# Shaping a nanobody against a histidine kinase domain

The target is the signal transduction histidine kinase dimerisation/phosphoacceptor domain-containing protein from Tautonia, possibly just one domain of it.

Target sequence: MTGPNHVREMVHDLRNRLTAIASAAIAIRKSNFDPELSEEMVEIIRNTIDRATETLNGLSQEYPGEER

Starting nanobody, numbered sequentially rather than by an antibody scheme: QVQLQESGGGLVQAGGSLRLSCAASGTTYLIVATGWYRQAPGKERELVAGINTFGNPDYADSVKSRFTISRDNAKNTVYLQMNSLKPEDTAVYYCAADFLSRNLRRYWGQGTQVTVSS

Modelled complex:
């Protein structure tokens, strides 16, 4: 299941996760660092990074770099 | 309960235009991105265009310069303006939105048919 559409969709998904991380950080600041909201947003940030890392690891397996 | 409603599909002659709409309701969660996908019979679904909450669009090469994605924050609606339509654009078009949540939940609309006759 590889091809230009597969890569485009993976990149789209990664960009959406980066947007989610930025949005969560903005929410923390806008709440004036409310403890309950901040804890929820940090969990979202961590989970989102984990999912993005899984996607990147999958790309590394499908498109291993050449080291010469 | 989150609902995405597509509208604006239909029959059009080649060279014509359609504007699809994707209206979101039933949530207070932030939408971080919305995408339009399409699936023709016997083919894999493909991402056609996307736009994030910051207004940055992205397009498949096959639709660049012909399709424009945009967002109306006041109406919580994302649009896909489709110009210079070709028979190859015939498909069911789906919108999908990613919501800010622990697992970045994605919700899908039910789809709208676009048919381009030659």
């Amino acid at each position: 299941m590889t091809g230009p559409n597969h890569v485009r969709e993976m990149v789209h998904d990664l960009r959406n996760r980066l947007t989610a991380i930025a949005s969560a950080a903005i929410a923390i600041r806008k709440s004036n660092f409310d403890p309950e909201l901040s804890e929820e947003m940090v969990e979202i940030i961590r989970n989102t990074i984990d999912r993005a890392t899984e996607t990147l690891n999958g790309l590394s397996q499908e498109y291993p770099g050449e080291e010469r | 309960q989150v609902q995405l409603q597509e509208s604006g599909g239909g029959l059009v002659q080649a060279g014509g235009s359609l504007r699809l709409s994707c209206a979101a309701s039933g949530t207070t969660y932030l939408i971080v991105a919305t995408g339009w996908y399409r699936q023709a019979p016997g083919k894999e679904r493909e991402l056609v265009a996307g736009i994030n909450t910051f207004g940055n669009p992205d397009y498949a090469d096959s639709v660049k310069s012909r399709f424009t994605i945009s967002r109306d924050n006041a109406k919580n609606t994302v649009y896909l303006q489709m110009n210079s339509l070709k028979p190859e654009d015939t498909a069911v078009y789906y919108c999908a939105a990613d919501f800010l949540s622990r697992n970045l939940r994605r919700y899908w609309g039910q789809g709208t048919q676009v048919t381009v006759s030659s």

All structures and binding effects here are computed; none has been measured.

## The CDR3 tip

The first candidate carries p.Arg102Ala, shortening an arginine that rests against target Asn47. This is predicted to be harmless but no real gain, so the starting design remains the running best. Ala102 hydrogen-bonds to target Asn47 through the backbone, which may make a long side chain unnecessary.

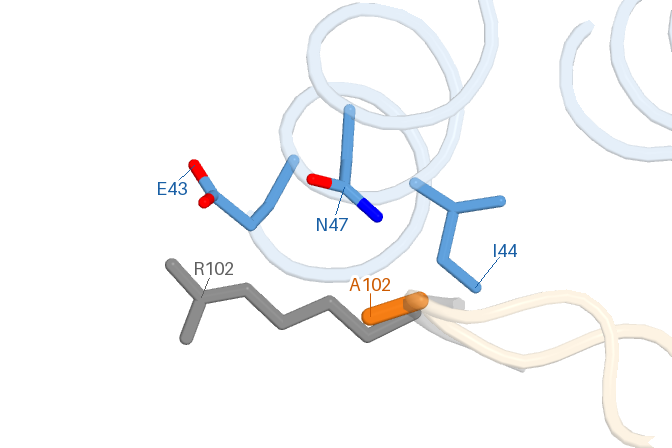
The p.Arg102Ala site near target Glu43 and Asn47, with the old side chain gray, the new one orange and target residues blue. The close-ups each come from a single predicted structure, whose polar contacts are dashed; some don't hold up in repeat predictions, and the text doesn't count them.

Next, p.Leu100Phe enlarges a leucine lying against target Ala20 and Ile44. It is predicted to be very harmful and is dropped. No reliable binding pose emerges; the rigid ring may not fit where leucine does.

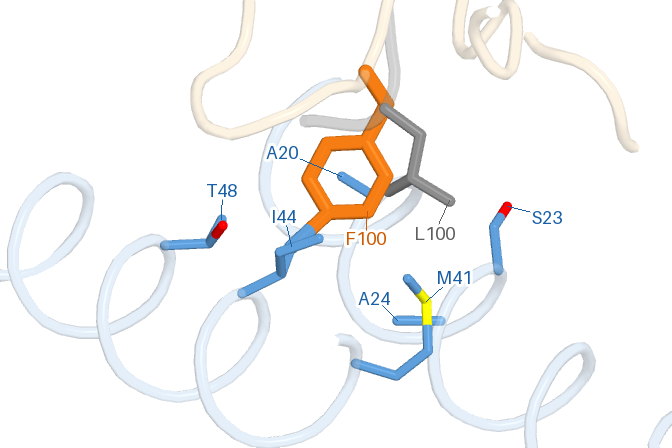
The p.Leu100Phe site near target Ala20, Ala24 and Ile44.

## CDR2 and the polar contacts

With p.Tyr59Leu, the nanobody replaces a tyrosine that makes a backbone hydrogen bond to target Arg8. The substitution is predicted to be helpful and enters the running best. Leu59 only grazes that arginine, so its contacts do not explain the gain.

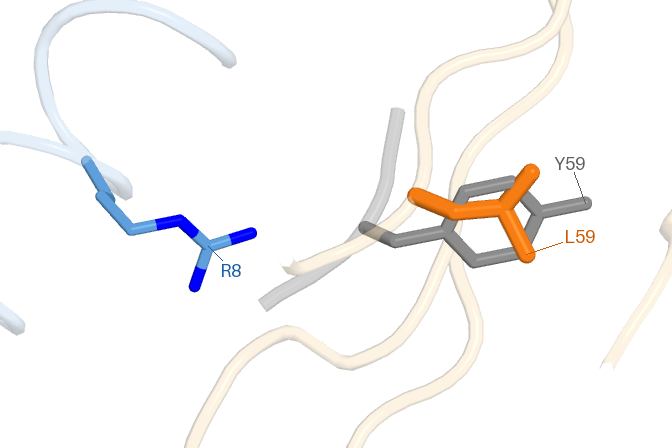
The p.Tyr59Leu site beside target Arg8.

One candidate combines p.Ala33Met, p.Asp58Tyr and p.Asp98Leu. Binder Ala33 touches target Asn16, Asp98 hydrogen-bonds to it, and Asp58 forms a salt bridge with target Arg15. Predicted to be very harmful, the set is discarded. The nanobody cannot be placed with confidence, perhaps because bulky, uncharged groups replace aspartates suited to polar partners.

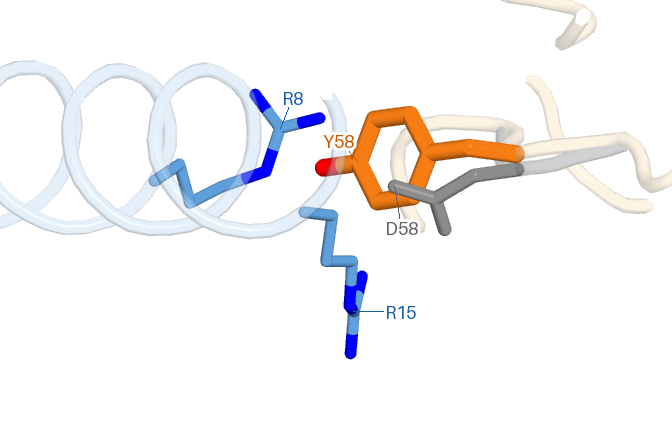
The p.Asp58Tyr site, laid onto the earlier design's pose, near target Arg8 and Arg15.

Another joins p.Asp58Asn, p.Leu100Phe and p.Arg106Gln. Binder Asp58 and Arg106 pair with target Arg15 and Asp13, while Leu100 meets target Ala20, Ser23 and Ile44. This too is predicted to be very harmful and is dropped. Its pose is uncertain. Neutralizing the salt bridges may contribute, although Phe100 was already damaging alone.

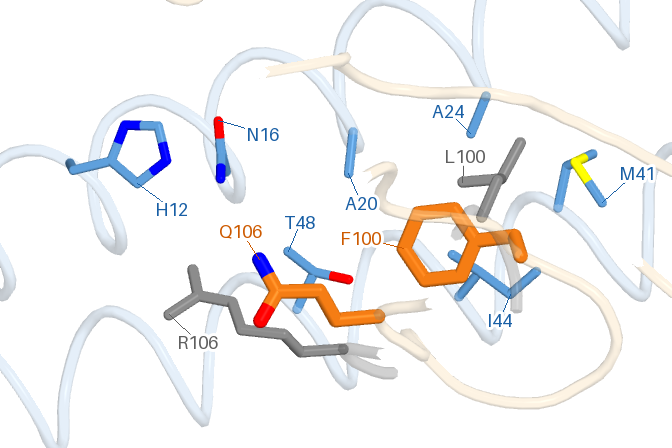
The p.Leu100Phe and p.Arg106Gln sites with target His12, Asn16, Ala20 and Ile44.

## The helix face around target Thr19

In CDR1, p.Val32Phe enlarges a valine sitting on target Thr19 and Ala20. The change is predicted to be harmful, so valine stays. Phe32 keeps both partners and reaches target Asn16, but CDR3 contacts shift: Arg102 loses a salt bridge to target Glu43, and Leu104 trades target Arg17 for Thr48. The ring may nudge the nanobody out of position.

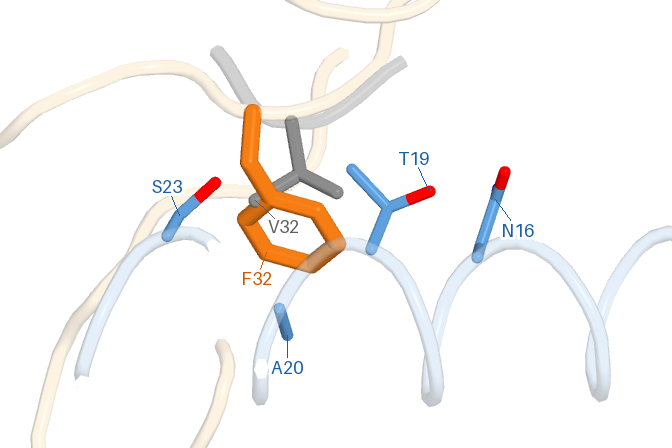
The p.Val32Phe site near target Asn16, Thr19 and Ala20.

The same valine changes in p.Val32His, alongside p.Asp98Leu and p.Arg102His. Binder Asp98 bonds to target Asn16, and Arg102 to target Glu43 and Asn47. Together they are predicted to be very harmful, and none is kept. No dependable complex results, possibly through crowding at position 32 and a lost hydrogen bond at 98.

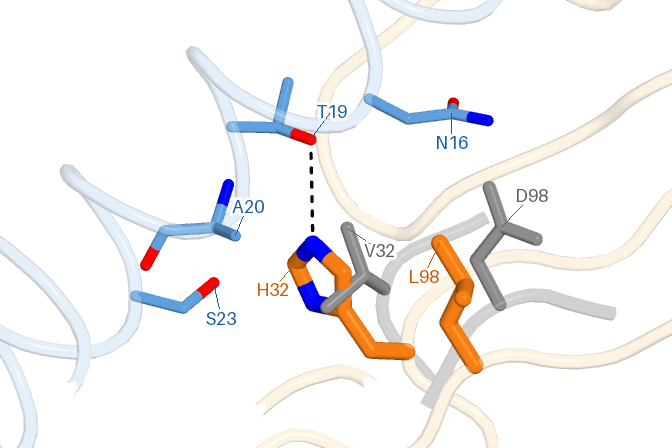
The p.Val32His and p.Asp98Leu sites near target Asn16, Thr19 and Ala20.

Next come p.Thr53Tyr, p.Phe54Gly and p.Arg106Tyr. Binder Thr53 skims target Thr19 and Ser23, Phe54 covers target Thr19, Ala22 and Ile26, and Arg106 pairs with target Asp13. The candidate is predicted to be very harmful and is set aside. It has no trustworthy pose; losing both a hydrophobic cover and a charge pair is a plausible cause.

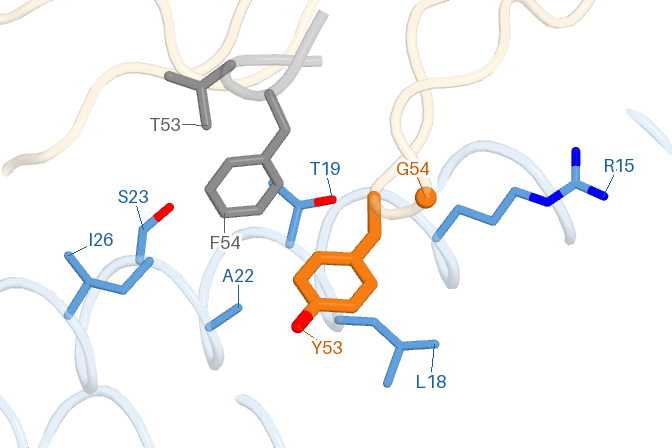
The p.Thr53Tyr and p.Phe54Gly sites, laid onto the earlier design's pose, near target Thr19, Ala22 and Ile26.

## The CDR3 flank

A further candidate carries p.Pro57Thr, p.Asn103Asp and p.Leu104Gly. Binder Pro57 has no lasting target contact, Asn103 brushes target Asn47, and Leu104 leans on target Arg17 and Ala20. The trio is predicted to be helpful and joins the running best. Binder Asp103 and Arg102 gain backbone hydrogen bonds to target Arg51, though the bridge to target Glu43 disappears. Thr57 and Gly104 make little or no contact. Glycine's flexibility and aspartate's charge may help the loop settle beside the target arginine, but neither is tested alone.

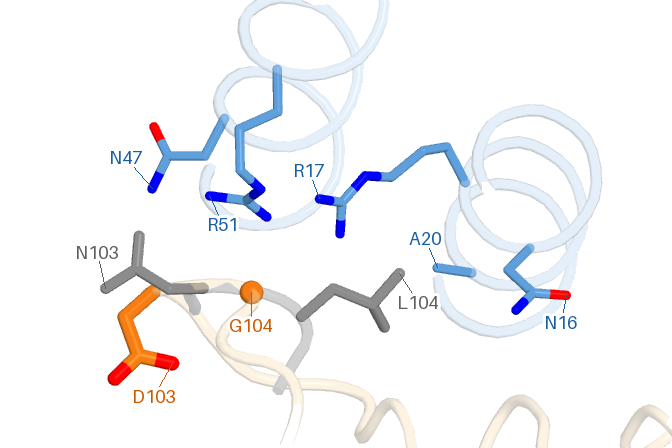
The p.Leu104Gly and p.Asn103Asp sites near target Arg17, Asn47 and Arg51.

On its own, p.Arg106Asp reverses the charge paired with target Asp13. It is predicted to be very harmful, and arginine stays. The pose becomes unreliable, probably because repulsion between two acids replaces a salt bridge.

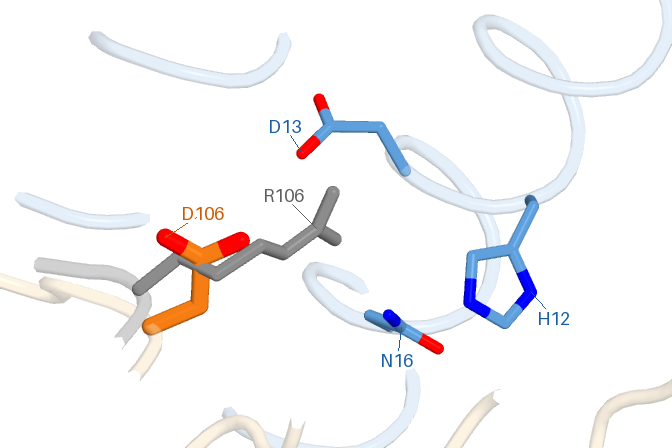
The p.Arg106Asp site near target His12, Asp13 and Asn16.

## CDR1, CDR3 and the surface around target Glu40

The substitutions p.Leu30Gly, p.Asn56Arg and p.Phe99Val alter peripheral residues: Leu30 grazes target Ser23, and the others have no stable target partner. This combination is predicted to be helpful and becomes the running best. None of the new residues holds a target contact, but binder Tyr29 now settles against target Glu40, Met41 and Ile44. The benefit seems indirect, perhaps from Gly30 letting CDR1 bend differently.

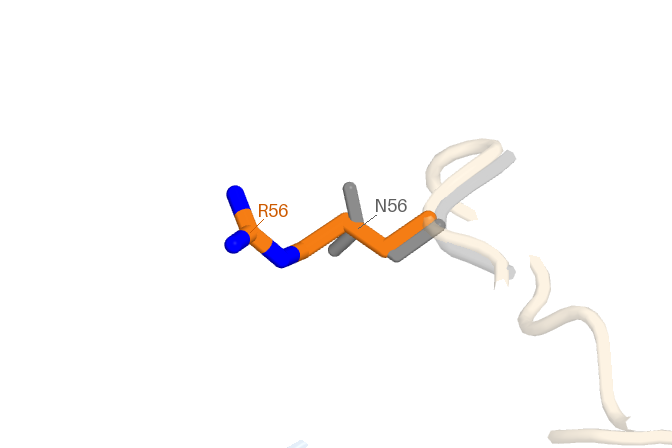
The p.Asn56Arg site, with no target residue near enough to draw.

The next candidate has p.Asp58Glu, p.Asp98Ala and p.Arg102His. At this stage binder Asp58 pairs with target Arg8, and Asp98 bonds to target Asn16. Arg102 bridges to target Glu40, touches Glu43 and makes backbone bonds to Asn47 and Arg51. The set is predicted to be very harmful and is dropped. Glu58 switches to target His12 and Arg15, Ala98 loses the hydrogen bond, His102 lacks the bonds to target Glu40 and Arg51, and binder Tyr29 loses its packing. These losses probably outweigh the new contacts.

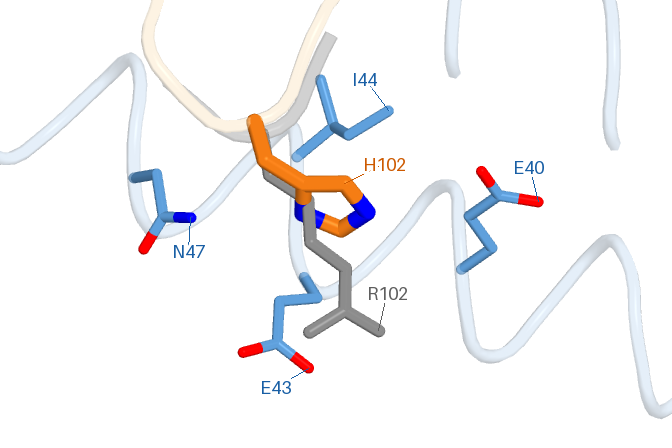
The p.Arg102His site near target Glu40, Glu43, Ile44 and Asn47.

Another groups p.Thr53Tyr, p.Ser101Ile and p.Arg106His. Binder Thr53 lightly meets target Thr19 and Ser23, Ser101 skims target Ile44 and Arg51, and Arg106 pairs with target Asp13. Predicted to be very harmful, it is not kept. No convincing pose is found; histidine, shorter and mostly neutral, may fail to replace the salt bridge.

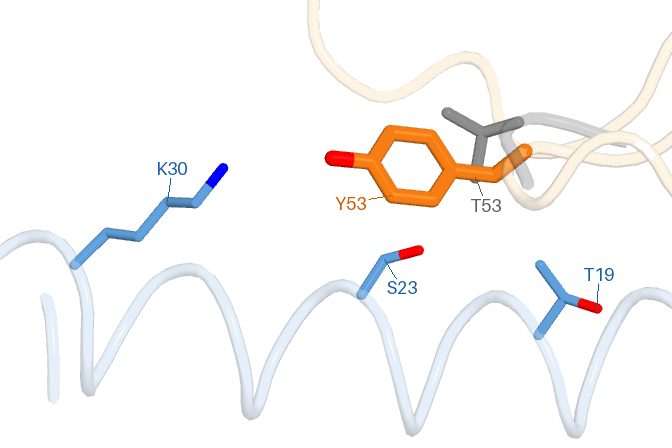
The p.Thr53Tyr site near target Thr19, Ser23 and Lys30.

Then come p.Tyr29Arg, p.Arg102Ser and p.Gly104Tyr. Binder Tyr29 lies across target Leu37, Glu40, Met41 and Ile44, Arg102 bridges to target Glu40, and Gly104 grazes target Arg51. The result is predicted to be very harmful, leaving the running best unchanged. Tyr104 reaches target Arg17 and Ala20, but Arg29 disengages and Ser102 retains only glancing contacts. Arginine likely suits that largely hydrophobic patch less well than tyrosine.

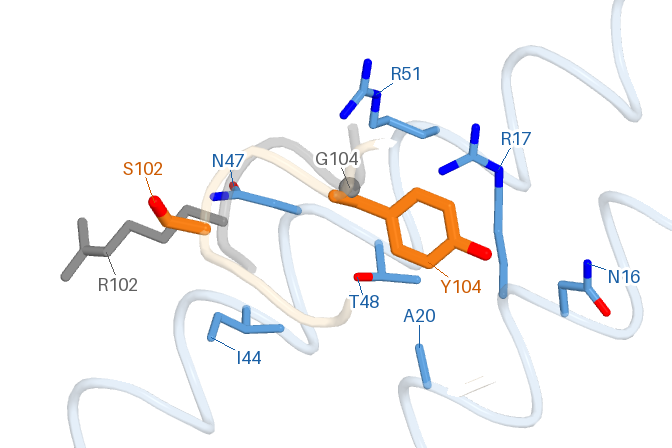
The p.Arg102Ser and p.Gly104Tyr sites near target Arg17, Ala20, Asn47 and Arg51.

Now p.Arg102His appears alone, replacing the arginine paired with target Glu40. It is predicted to be harmless, with no clear advantage, so Arg102 stays. His102 hydrogen-bonds to target Glu40, rests on Glu43 and Ile44, and keeps the backbone bonds to Asn47 and Arg51. The salt bridge thus seems dispensable, suggesting that earlier losses with His102 involve its companion substitutions.

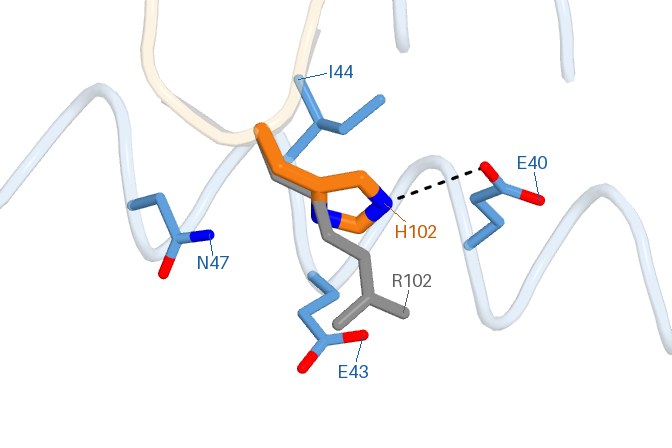
The lone p.Arg102His substitution near target Glu40, Glu43, Ile44 and Asn47.

A different set is p.Tyr29Met, p.Ser101Pro and p.Arg102Glu. Binder Tyr29 covers the patch around target Met41, Ser101 skims target Ile44 and Arg51, and Arg102 lies by target Glu40 and Glu43. It is predicted to be very harmful and is discarded. Pro101 presses against target Ile44, but Met29 makes no lasting contact and Glu102 keeps only the backbone bond to target Arg51. The missing ring and an acid placed near acids could both matter.

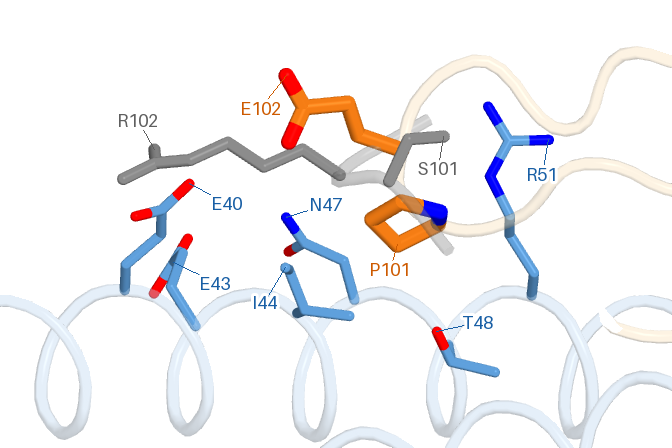
The p.Arg102Glu and p.Ser101Pro sites near target Glu40, Glu43, Ile44 and Arg51.

With p.Tyr29Ser, p.Phe54Tyr and p.Asp98Trp, a candidate alters the residues touching target Met41, Ile26 and Asn16, respectively. The combination is predicted to be very harmful and is not retained. Tyr54 hydrogen-bonds to target Ser23, and Trp98 trades its hydrogen bond for packing against target Asp13, Asn16 and Arg17. Ser29 loses hold, and Arg102 leaves target Glu40. The added contacts apparently cannot repay those lost.

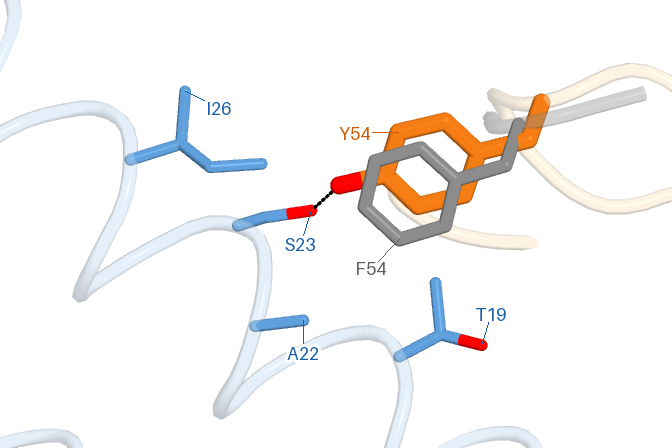
The p.Phe54Tyr site near target Thr19, Ala22, Ser23 and Ile26.

## The whole interface

The overall best carries p.Leu30Gly, p.Asn56Arg, p.Pro57Thr, p.Tyr59Leu, p.Phe99Val, p.Asn103Asp and p.Leu104Gly. It has a confidently modelled interface and is predicted to bind far better than the start.

Final sequence: QVQLQESGGGLVQAGGSLRLSCAASGTTYGIVATGWYRQAPGKERELVAGINTFGRTDLADSVKSRFTISRDNAKNTVYLQMNSLKPEDTAVYYCAADVLSRDGRRYWGQGTQVTVSS

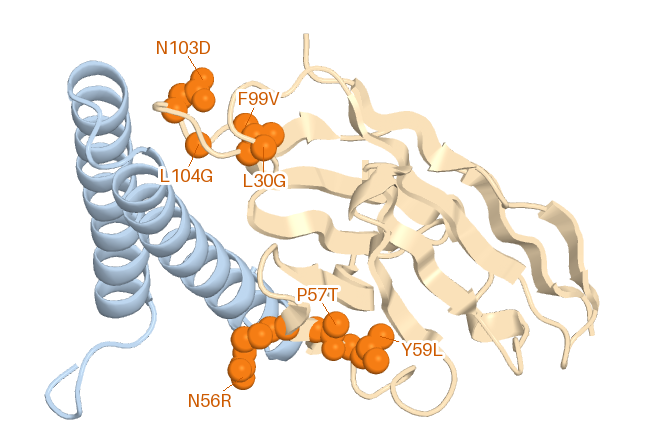
The final complex, with the target pale blue, the binder pale orange and side chains that differ from the start as orange spheres.

The predictions favor aromatic rings at binder positions 29 and 54, over target Met41 and Ile26, and modest aliphatic side chains at 32 and 100, around target Ala20. Phenylalanine at either of the latter positions is predicted to be harmful.

Among polar contacts, binder Arg106 opposite target Asp13 has the clearest support. Keeping Asp98 by target Asn16 and Asp58 by target Arg8 or Arg15 also looks favorable, though these, like the two rings, change only in combinations. Binder Leu47 and Asn52 contribute contacts but remain untested.

Position 102 is more tolerant, with backbone bonding to target Asn47 shared by every harmless replacement. Glycines at 30 and 104 and aspartate at 103 belong to favored combinations that may reposition the loops. The predictions argue against extra bulk near target Ala20, an acid facing target Asp13, and giving up binder Tyr29 once it lies against the target.